The target is gamma-crystallin M3-like, from Euteleosteomorpha, shown here in what may be a single domain: MTSSSMNMGRVVFFEDRNFQGRSYESSSDCADMSSYLNRCQSCKVERGCFMVYDRTNYMGNQFFLKRGDYSDYQSMMGMSDCIKSCRMIPMVSTQPITAQH

The starting binder is a nanobody, numbered, like the target, sequentially from its first residue: QVQLQESGGGLVQAGGSLRLSCAASERLDSFDVVGWFRQGPGKEREFAAAILRVSGSAYYADSVKGRFTISRDNDKNTVYLQMNSLKPDDTAVYYCAADRHRGAIDINKASSYNYWGQGTQVTVSS

Here is the predicted structure of the unmutated complex.
């Protein structure tokens, strides 16, 4: 594994709403979340941003998630299916201090 | 209030190219996502391309991937859609759309975007 990234993202997906049930953590891309969870109804984006998809292999609708907690994202985003794949959105920030208030 | 104004539409022959512009009345970098939708005759408005503020990453509908390129110029407060290898099926009114959603947004769905331009007609002749 040739990862040099200390800047990997972090997202935790949960089977049930409100961060309940089994969970799966991803630091980058996942082409098929059904390999890890039977369903996914909540998630927390803890580092970075993620694009999540309602089909495997980065297909279907594309949901842009910023850092934050999504206690029932299907209801919030109008998804008919749960998230099936995800990929990290590469960050282009070069000066974190410039993001101050 | 936010205003988006598209320009650059017109008539072009199949195989040709066209560049659309979307000028924003507010700073472009105040939007989390800016995108292009299109509506062909008798069809629903469909996603074409979007560009994210946080990364500058671009996302495309499968039907335009490899032919269309979205980009932005923050100094000019403008988003561009470069359309190459145009086909008659690309004939549509093209709309610029933008949003400031906190948290999550489905970038493929028109209903996710709160700010819209008036549209510019692109007609591709055979």
């Amino acid at each position: 594994m040739t990862s040099s990234s200390m800047n990997m993202g972090r997202v935790v997906f949960f089977e049930d709403r409100n961060f309940q049930g089994r969970s799966y953590e991803s630091s980058s891309d996942c082409a098929d979340m059904s390999s890890y969870l039977n369903r996914c109804q909540s998630c927390k984006v803890e580092r970075g941003c993620f694009m999540v998809y309602d089909r495997t292999n980065y297909m279907g609708n594309q949901f842009f998630l910023k850092r934050g907690d999504y206690s029932d994202y299907q209801s919030m985003m109008g998804m008919s299916d749960c998230i099936k794949s995800c990929r990290m959105i590469p960050m282009v920030s070069t000066q974190p201090i410039t993001a101050q208030h | 209030q936010v205003q988006l104004q598209e320009s650059g539409g017109g008539l072009v022959q199949a195989g040709g190219s066209l560049r659309l512009s979307c000028a924003a009345s507010e700073r472009l970098d105040s939007f989390d996502v800016v995108g292009w939708f299109r509506q062909g005759p008798g069809k629903e408005r469909e996603f074409a391309a979007a560009i994210l503020r946080v990364s500058g990453s671009a996302y495309y509908a499968d039907s335009v991937k490899g032919r269309f390129t979205i980009s932005r110029d923050n100094d000019k407060n403008t988003v561009y859609l470069q359309m190459n290898s145009l086909k008659p099926d690309d004939t549509a009114v093209y709309y610029c759309a933008a949003d400031r959603h906190r948290g999550a947004i489905d970038i493929n769905k028109a209903s996710s975007y709160n700010y819209w331009g008036q549209g510019t007609q692109v007609t591709v002749s055979s």

Every structure, contact and verdict on binding below was computed by a model; none was measured in a laboratory.

## Trial 1: Arg102→Trp

The Arg102→Trp substitution in CDR3 was flagged for a possible loss of predicted affinity, and the starting design was kept. Arg102 had made only slight contact with Lys66 of the target, a residue of like charge. The model could not place Trp102 with confidence, so its contacts are unknown. The bulk of the indole ring may have been hard to accommodate.

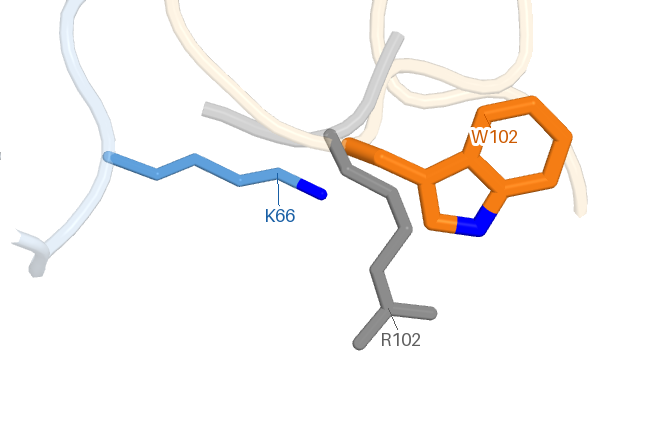
Arg102→Trp, with the old side chain in gray, the new one in orange and the target's Lys66 in blue. The close-ups each come from a single predicted structure, whose polar contacts are dashed; the text goes by what most predictions agree on, which may be fewer bonds.

## Trial 2: Ala104→Pro + Asp106→Asn

With Ala104→Pro and Asp106→Asn introduced together into CDR3, binding was predicted to improve, and this mutant became the best design so far. Ala104 had touched the target's Tyr70 and Met77; Pro104 reached Leu65 and Met76 as well. Residue 106 lay against Phe63 before and after. The binder's Gly103 lost its backbone hydrogen bonds to Lys66 and Tyr70, and Arg53 no longer sat close to the like-charged Lys66. The wider nonpolar contact at 104 probably helped, but the pair was tested as one.

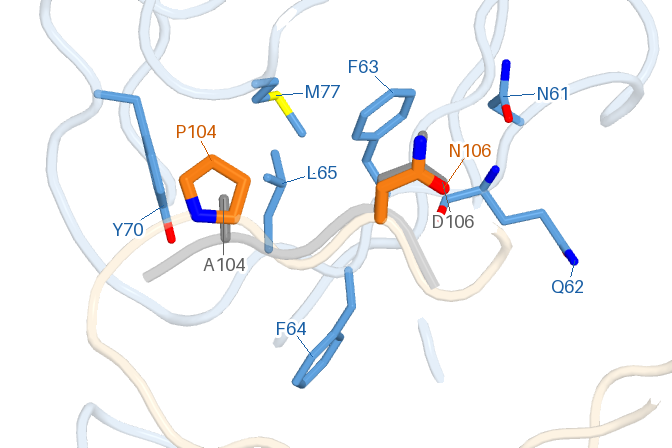
Ala104→Pro and Asp106→Asn beside target residues including Phe63, Leu65, Tyr70 and Met77.

## Trial 3: Leu52→Ser + Arg102→Ala + Ile105→Gln

Under Leu52→Ser, Arg102→Ala and Ile105→Gln, predicted affinity moved sharply downward, and the mutant was dropped. In the best design so far, Leu52 of CDR2 rested on the target's Phe64 and Ile89. Ile105 covered Phe64 too, and its backbone paired with that residue's backbone. Arg102 only grazed Lys66 and Tyr70. None of the three new side chains was placed reliably. Two of them put polar groups where nonpolar ones had met an aromatic ring, a likely cost, though the shares cannot be separated.

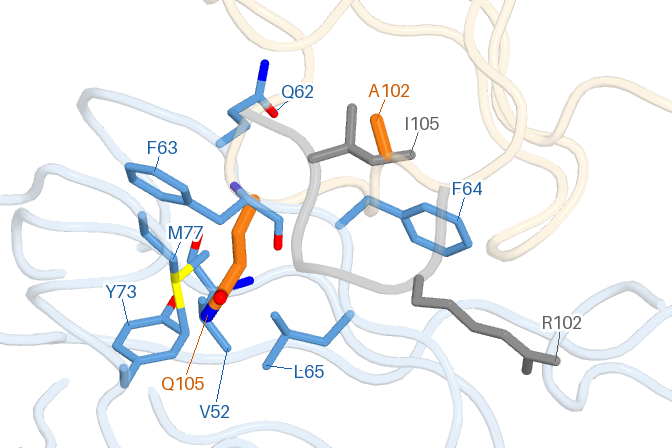
Arg102→Ala and Ile105→Gln, with the mutant laid onto the earlier design's pose, near target residues including Phe63, Phe64 and Leu65.

## Trial 4: Pro104→Arg

Given Pro104→Arg, the mutant was expected to fall short of the best design so far, which stayed in place. Pro104 had been nestled among the target's Leu65, Tyr70, Met76 and Met77. Arg104 had no dependable modelled position. A likely reason is that a long, charged side chain suits these largely nonpolar neighbors poorly.

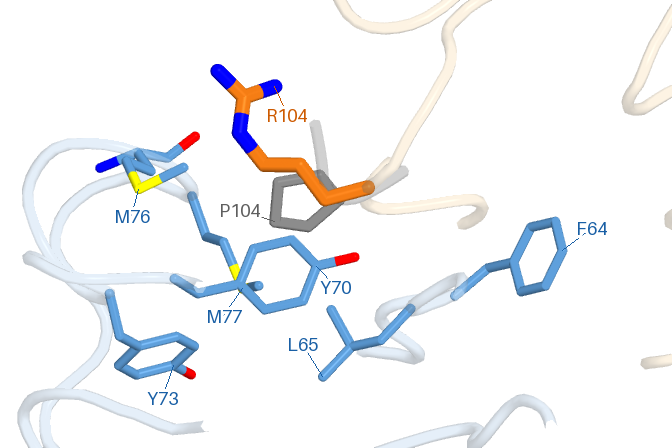
Pro104→Arg near the target's Leu65, Tyr70, Met76 and Met77.

## Trial 5: Asn108→Thr

The Asn108→Thr substitution, at the far end of the CDR3 contact, was flagged for a possible large loss of predicted affinity, and it was not kept. The side chain of Asn108 had hydrogen-bonded to the backbone of the target's Gln62 and packed against that residue. Thr108 could not be positioned with confidence. Threonine is shorter and may not have reached Gln62 in the same way, although that alone hardly accounts for so large a drop.

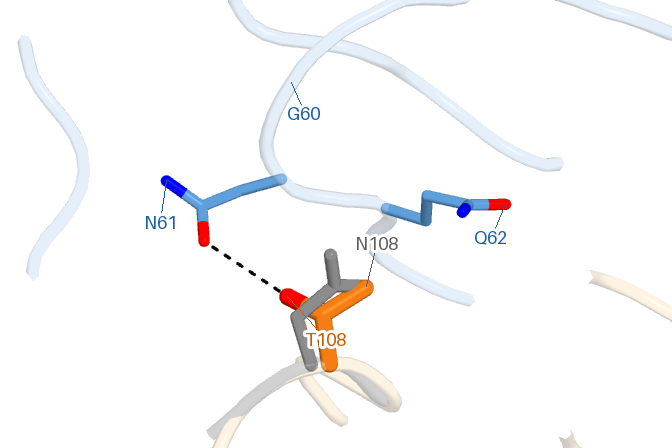
Asn108→Thr near the target's Gly60, Asn61 and Gln62.

## Trial 6: Arg102→Lys + Ile105→Val

With Arg102→Lys and Ile105→Val introduced, predicted binding stayed about the same, so the best design so far was retained. Lys102 still made slight contact with the target's Lys66, but no longer with Tyr70. Val105 kept the backbone pairing with Phe64 and lost the side-chain packing on it. Both substitutions were conservative, one keeping the positive charge and the other the nonpolar character, which may be why little changed.

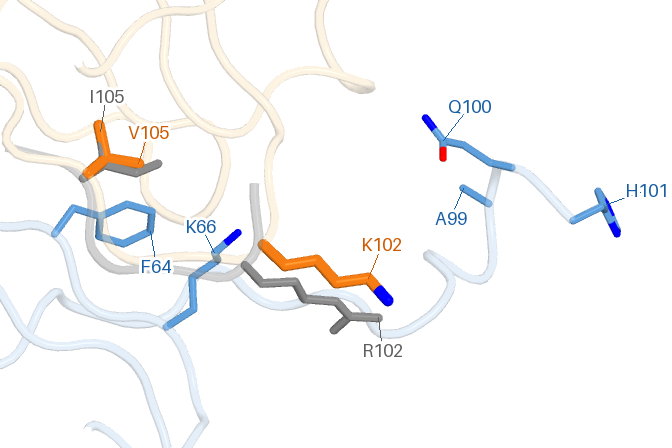
Arg102→Lys and Ile105→Val near target residues including Phe64 and Lys66.

## Trial 7: His101→Ser + Arg102→Asp

Under His101→Ser and Arg102→Asp, predicted affinity moved upward, and the mutant became the best design so far. The backbone of residue 101 hydrogen-bonded to the target's Lys66 with either side chain. At 102, a positive charge beside Lys66 gave way to a negative one, and a salt bridge formed. Elsewhere, the binder's Asp32 came to rest on Phe64, and Asn106 gained a hydrogen bond to Asn61. The charge reversal is a plausible source of the gain, but His101→Ser came with it.

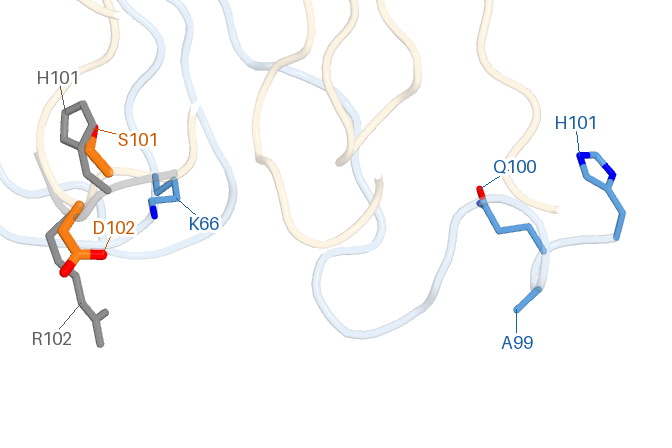
His101→Ser and Arg102→Asp near target residues including Lys66.

## Trial 8: Leu52→Met

Given Leu52→Met, the mutant was expected to fall short of the best design so far, and it was set aside. Leu52 had bridged the target's Phe64 and Ile89; Met52 held on to Phe64 alone. Both side chains are nonpolar, so the difference probably lies in shape: the longer, more flexible methionine seems to have filled this spot less well.

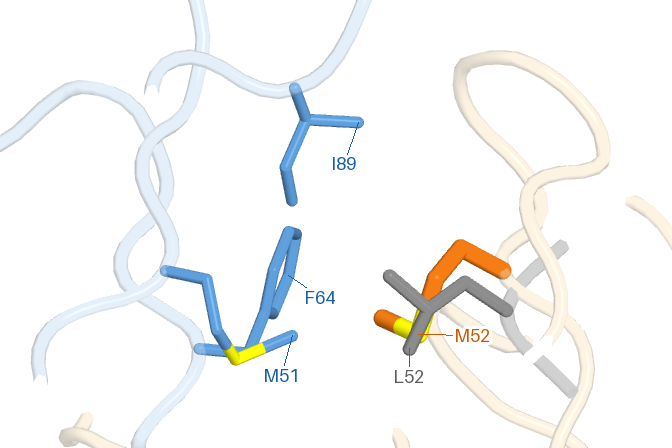
Leu52→Met near the target's Met51, Phe64 and Ile89.

## Trial 9: Asn106→Asp

The Asn106→Asp substitution was flagged for a possible loss of predicted affinity, leaving the best design so far unchanged. Asn106 had hydrogen-bonded to the target's Asn61 while packing on both Asn61 and Phe63. Asp106 kept only the contact with Phe63. The two side chains are nearly the same size, so the added negative charge is the likelier problem.

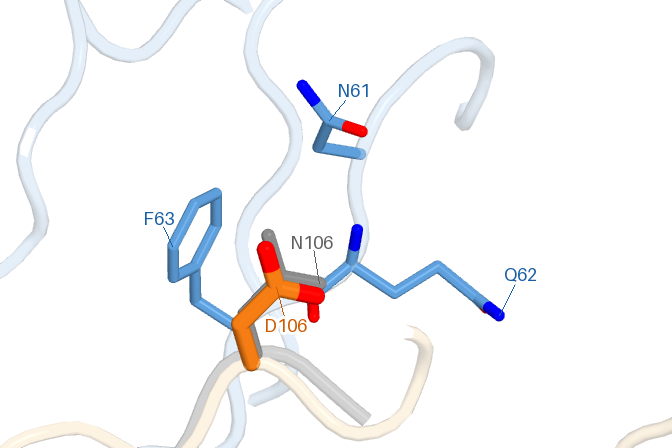
Asn106→Asp near the target's Asn61, Gln62 and Phe63.

## Trial 10: Ser55→Asp + Tyr59→Arg

With Ser55→Asp and Tyr59→Arg introduced into CDR2, predicted binding weakened, and neither was carried forward. Ser55 had lightly touched the target's Ile89 and Pro90; Asp55 packed on Ile89. Tyr59 had covered Met51, whereas Arg59 packed on Gln62 and hydrogen-bonded to it. Meanwhile, Leu52 lost Ile89, and the backbone of Ser101 lost its hydrogen bond to Lys66. Charged groups beside nonpolar Met51 and Ile89 may have cost more than the new contacts returned.

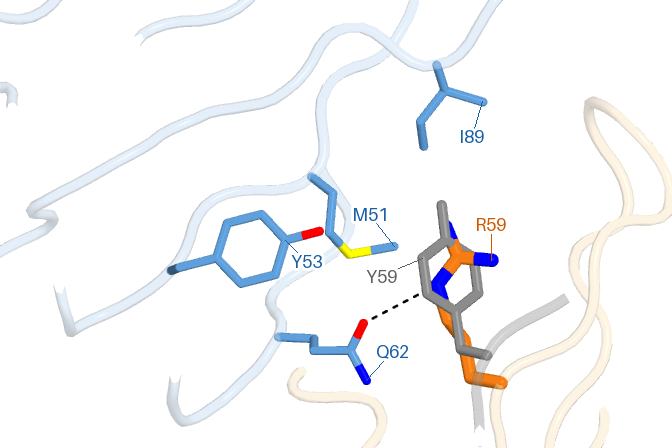
Tyr59→Arg near target residues including Met51, Gln62 and Ile89.

## Trial 11: Asp99→Ala

Under Asp99→Ala, predicted affinity moved upward, and the mutant became the best design so far. Residue 99, at the start of CDR3, had no steady contact with the target before or after. Leu52 gained packing on the target's Met51, while Asp102 lost its salt bridge with Lys66. These mixed changes do not explain the gain.

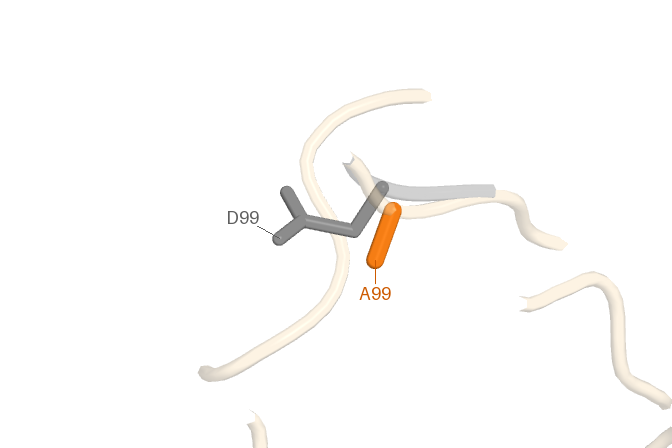
Asp99→Ala, with no target residue close enough to be drawn.

## Trial 12: Asp29→Asn + Tyr59→Trp + Ile107→Trp

Given Asp29→Asn, Tyr59→Trp and Ile107→Trp, the mutant was expected to fall far short of the best design so far, which remained the reference. Asp29 of CDR1 had no steady target contact. Tyr59 lay on the target's Met51, and Ile107 packed on Gln62 while pairing with it backbone to backbone. None of the replacements received a trustworthy position. Two bulky tryptophans may have been too much for this surface, but the trial does not show which substitution mattered most.

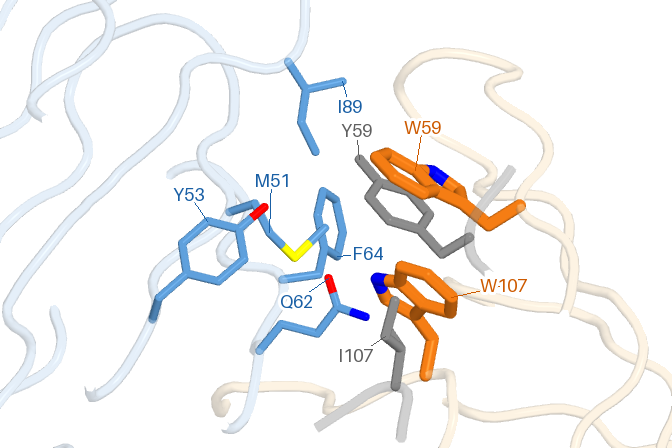
Tyr59→Trp and Ile107→Trp near target residues including Met51, Gln62 and Phe64.

## Trial 13: Val54→Leu + Asn106→Phe

The pair Val54→Leu and Asn106→Phe was flagged for a possible large loss of predicted affinity, and it was not adopted. Val54 of CDR2 had packed on the target's Cys49 and Phe64. Asn106 had hydrogen-bonded to Asn61 and rested on Phe63. Neither new side chain was confidently placed. Phenylalanine's side chain cannot form the hydrogen bond that asparagine made, which may be part of the cost; the share due to Val54→Leu is unknown.

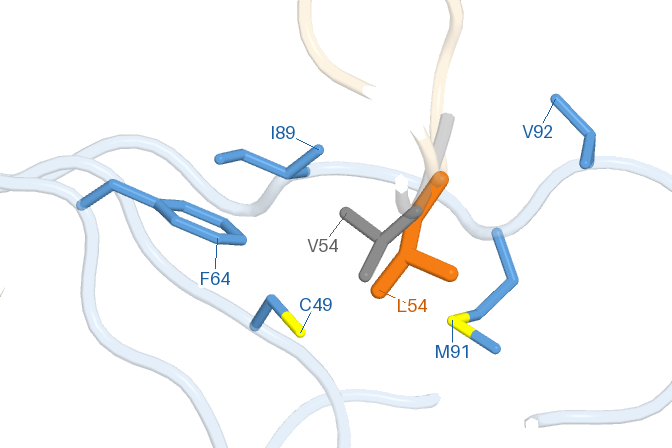
Val54→Leu near target residues including Cys49, Phe64 and Met91.

## Trial 14: Asp29→Phe + Tyr59→His

With Asp29→Phe and Tyr59→His introduced, predicted binding weakened greatly, and the best design so far stood. Phe29, like Asp29, made no steady contact with the target. His59 still packed on Met51, as Tyr59 had. The only listed loss was the contact between the binder's Leu52 and Met51. That is too little to explain so large a drop.

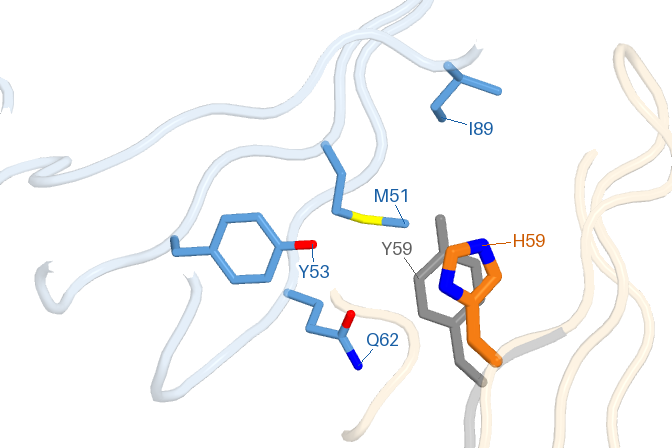
Tyr59→His near target residues including Met51, Gln62 and Ile89.

## Trial 15: Leu52→Phe + Ile105→Phe

Under Leu52→Phe and Ile105→Phe, predicted affinity moved far downward, and the mutant was discarded. Phe52 kept the target's Met51 and Phe64 but lost Ile89. Phe105 kept its backbone pairing with Phe64 but not its side-chain packing there. The whole pose shifted: Asp32 no longer packed on Phe64 or Lys66, and Val54 came away from Phe64. Two larger aromatic rings may have crowded the interface and pushed the binder aside.

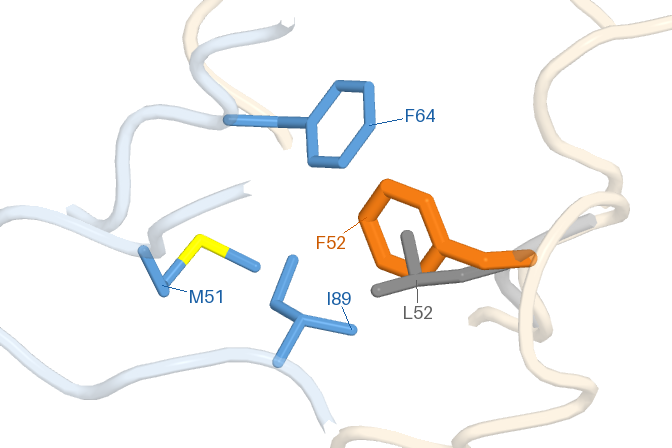
Leu52→Phe near the target's Met51, Phe64 and Ile89.

## Trial 16: Val34→Leu + Arg53→Ser + Asn108→Gln

Given Val34→Leu, Arg53→Ser and Asn108→Gln, the mutant was expected to surpass the best design so far, and it took that place. Residues 34 and 53 had no steady target contact before or after. Gln108 gave up the hydrogen bond to the backbone of Gln62 and touched Gly60, Asn61 and Gln62 only lightly. In return, Val33 packed on the target's Phe64, and Pro104 extended to Phe63. Those nonpolar gains may have outweighed the loss at 108, but the three substitutions cannot be ranked.

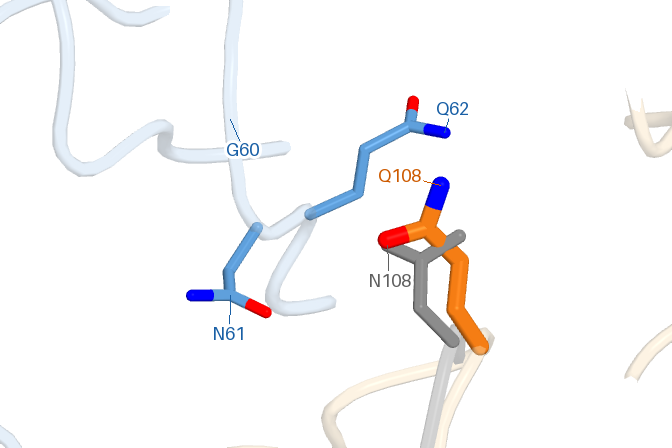
Asn108→Gln near the target's Gly60, Asn61 and Gln62.

## The final design

The mutant from the last trial was the best overall, with predicted binding far better than that of the starting design: QVQLQESGGGLVQAGGSLRLSCAASERLDSFDVLGWFRQGPGKEREFAAAILSVSGSAYYADSVKGRFTISRDNDKNTVYLQMNSLKPDDTAVYYCAAARSDGPINIQKASSYNYWGQGTQVTVSS

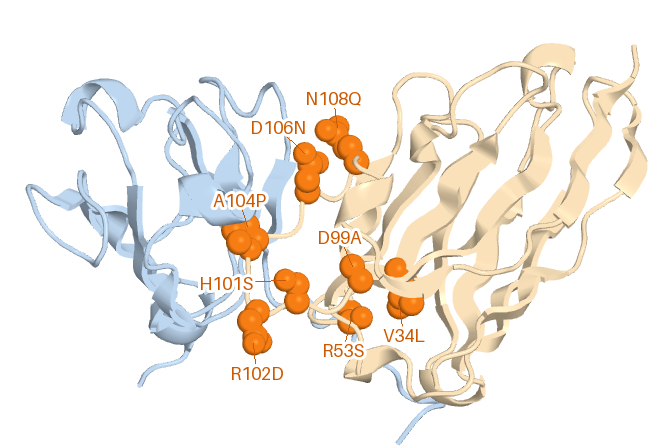
The whole final complex, with the target in pale blue, the binder in pale orange and the side chains that differ from the start as orange spheres.

## What this target wants from a binder

The predictions favor a nonpolar surface built around the target's Phe64, with a few well-placed polar contacts at its edge. Leucine suits binder position 52, where it spans Met51, Phe64 and Ile89; methionine alone was predicted to be worse, and serine and phenylalanine appeared only in mutants that lost. Position 105 favors a branched nonpolar side chain: isoleucine served well, and valine was tolerated alongside another change. Position 104 favors compact, nonpolar proline among Leu65, Tyr70, Met76 and Met77, and arginine there should be avoided.

At 106, neutral asparagine is favored over aspartate, beside Asn61 and Phe63. Tyrosine at 59 is the safer choice over Met51, since arginine, tryptophan and histidine all came in losing combinations. Position 108 tolerated glutamine within a winning set, but threonine alone was costly.

Near Lys66, negative charge looks sensible. Asp32 forms a salt bridge with it in the final model; Asp102 arrived with an improvement, though its own salt bridge later proved dispensable. Tryptophan at 102 is best avoided. Finally, residues away from the target can matter: Asp99→Ala alone improved the prediction for reasons the contacts do not reveal.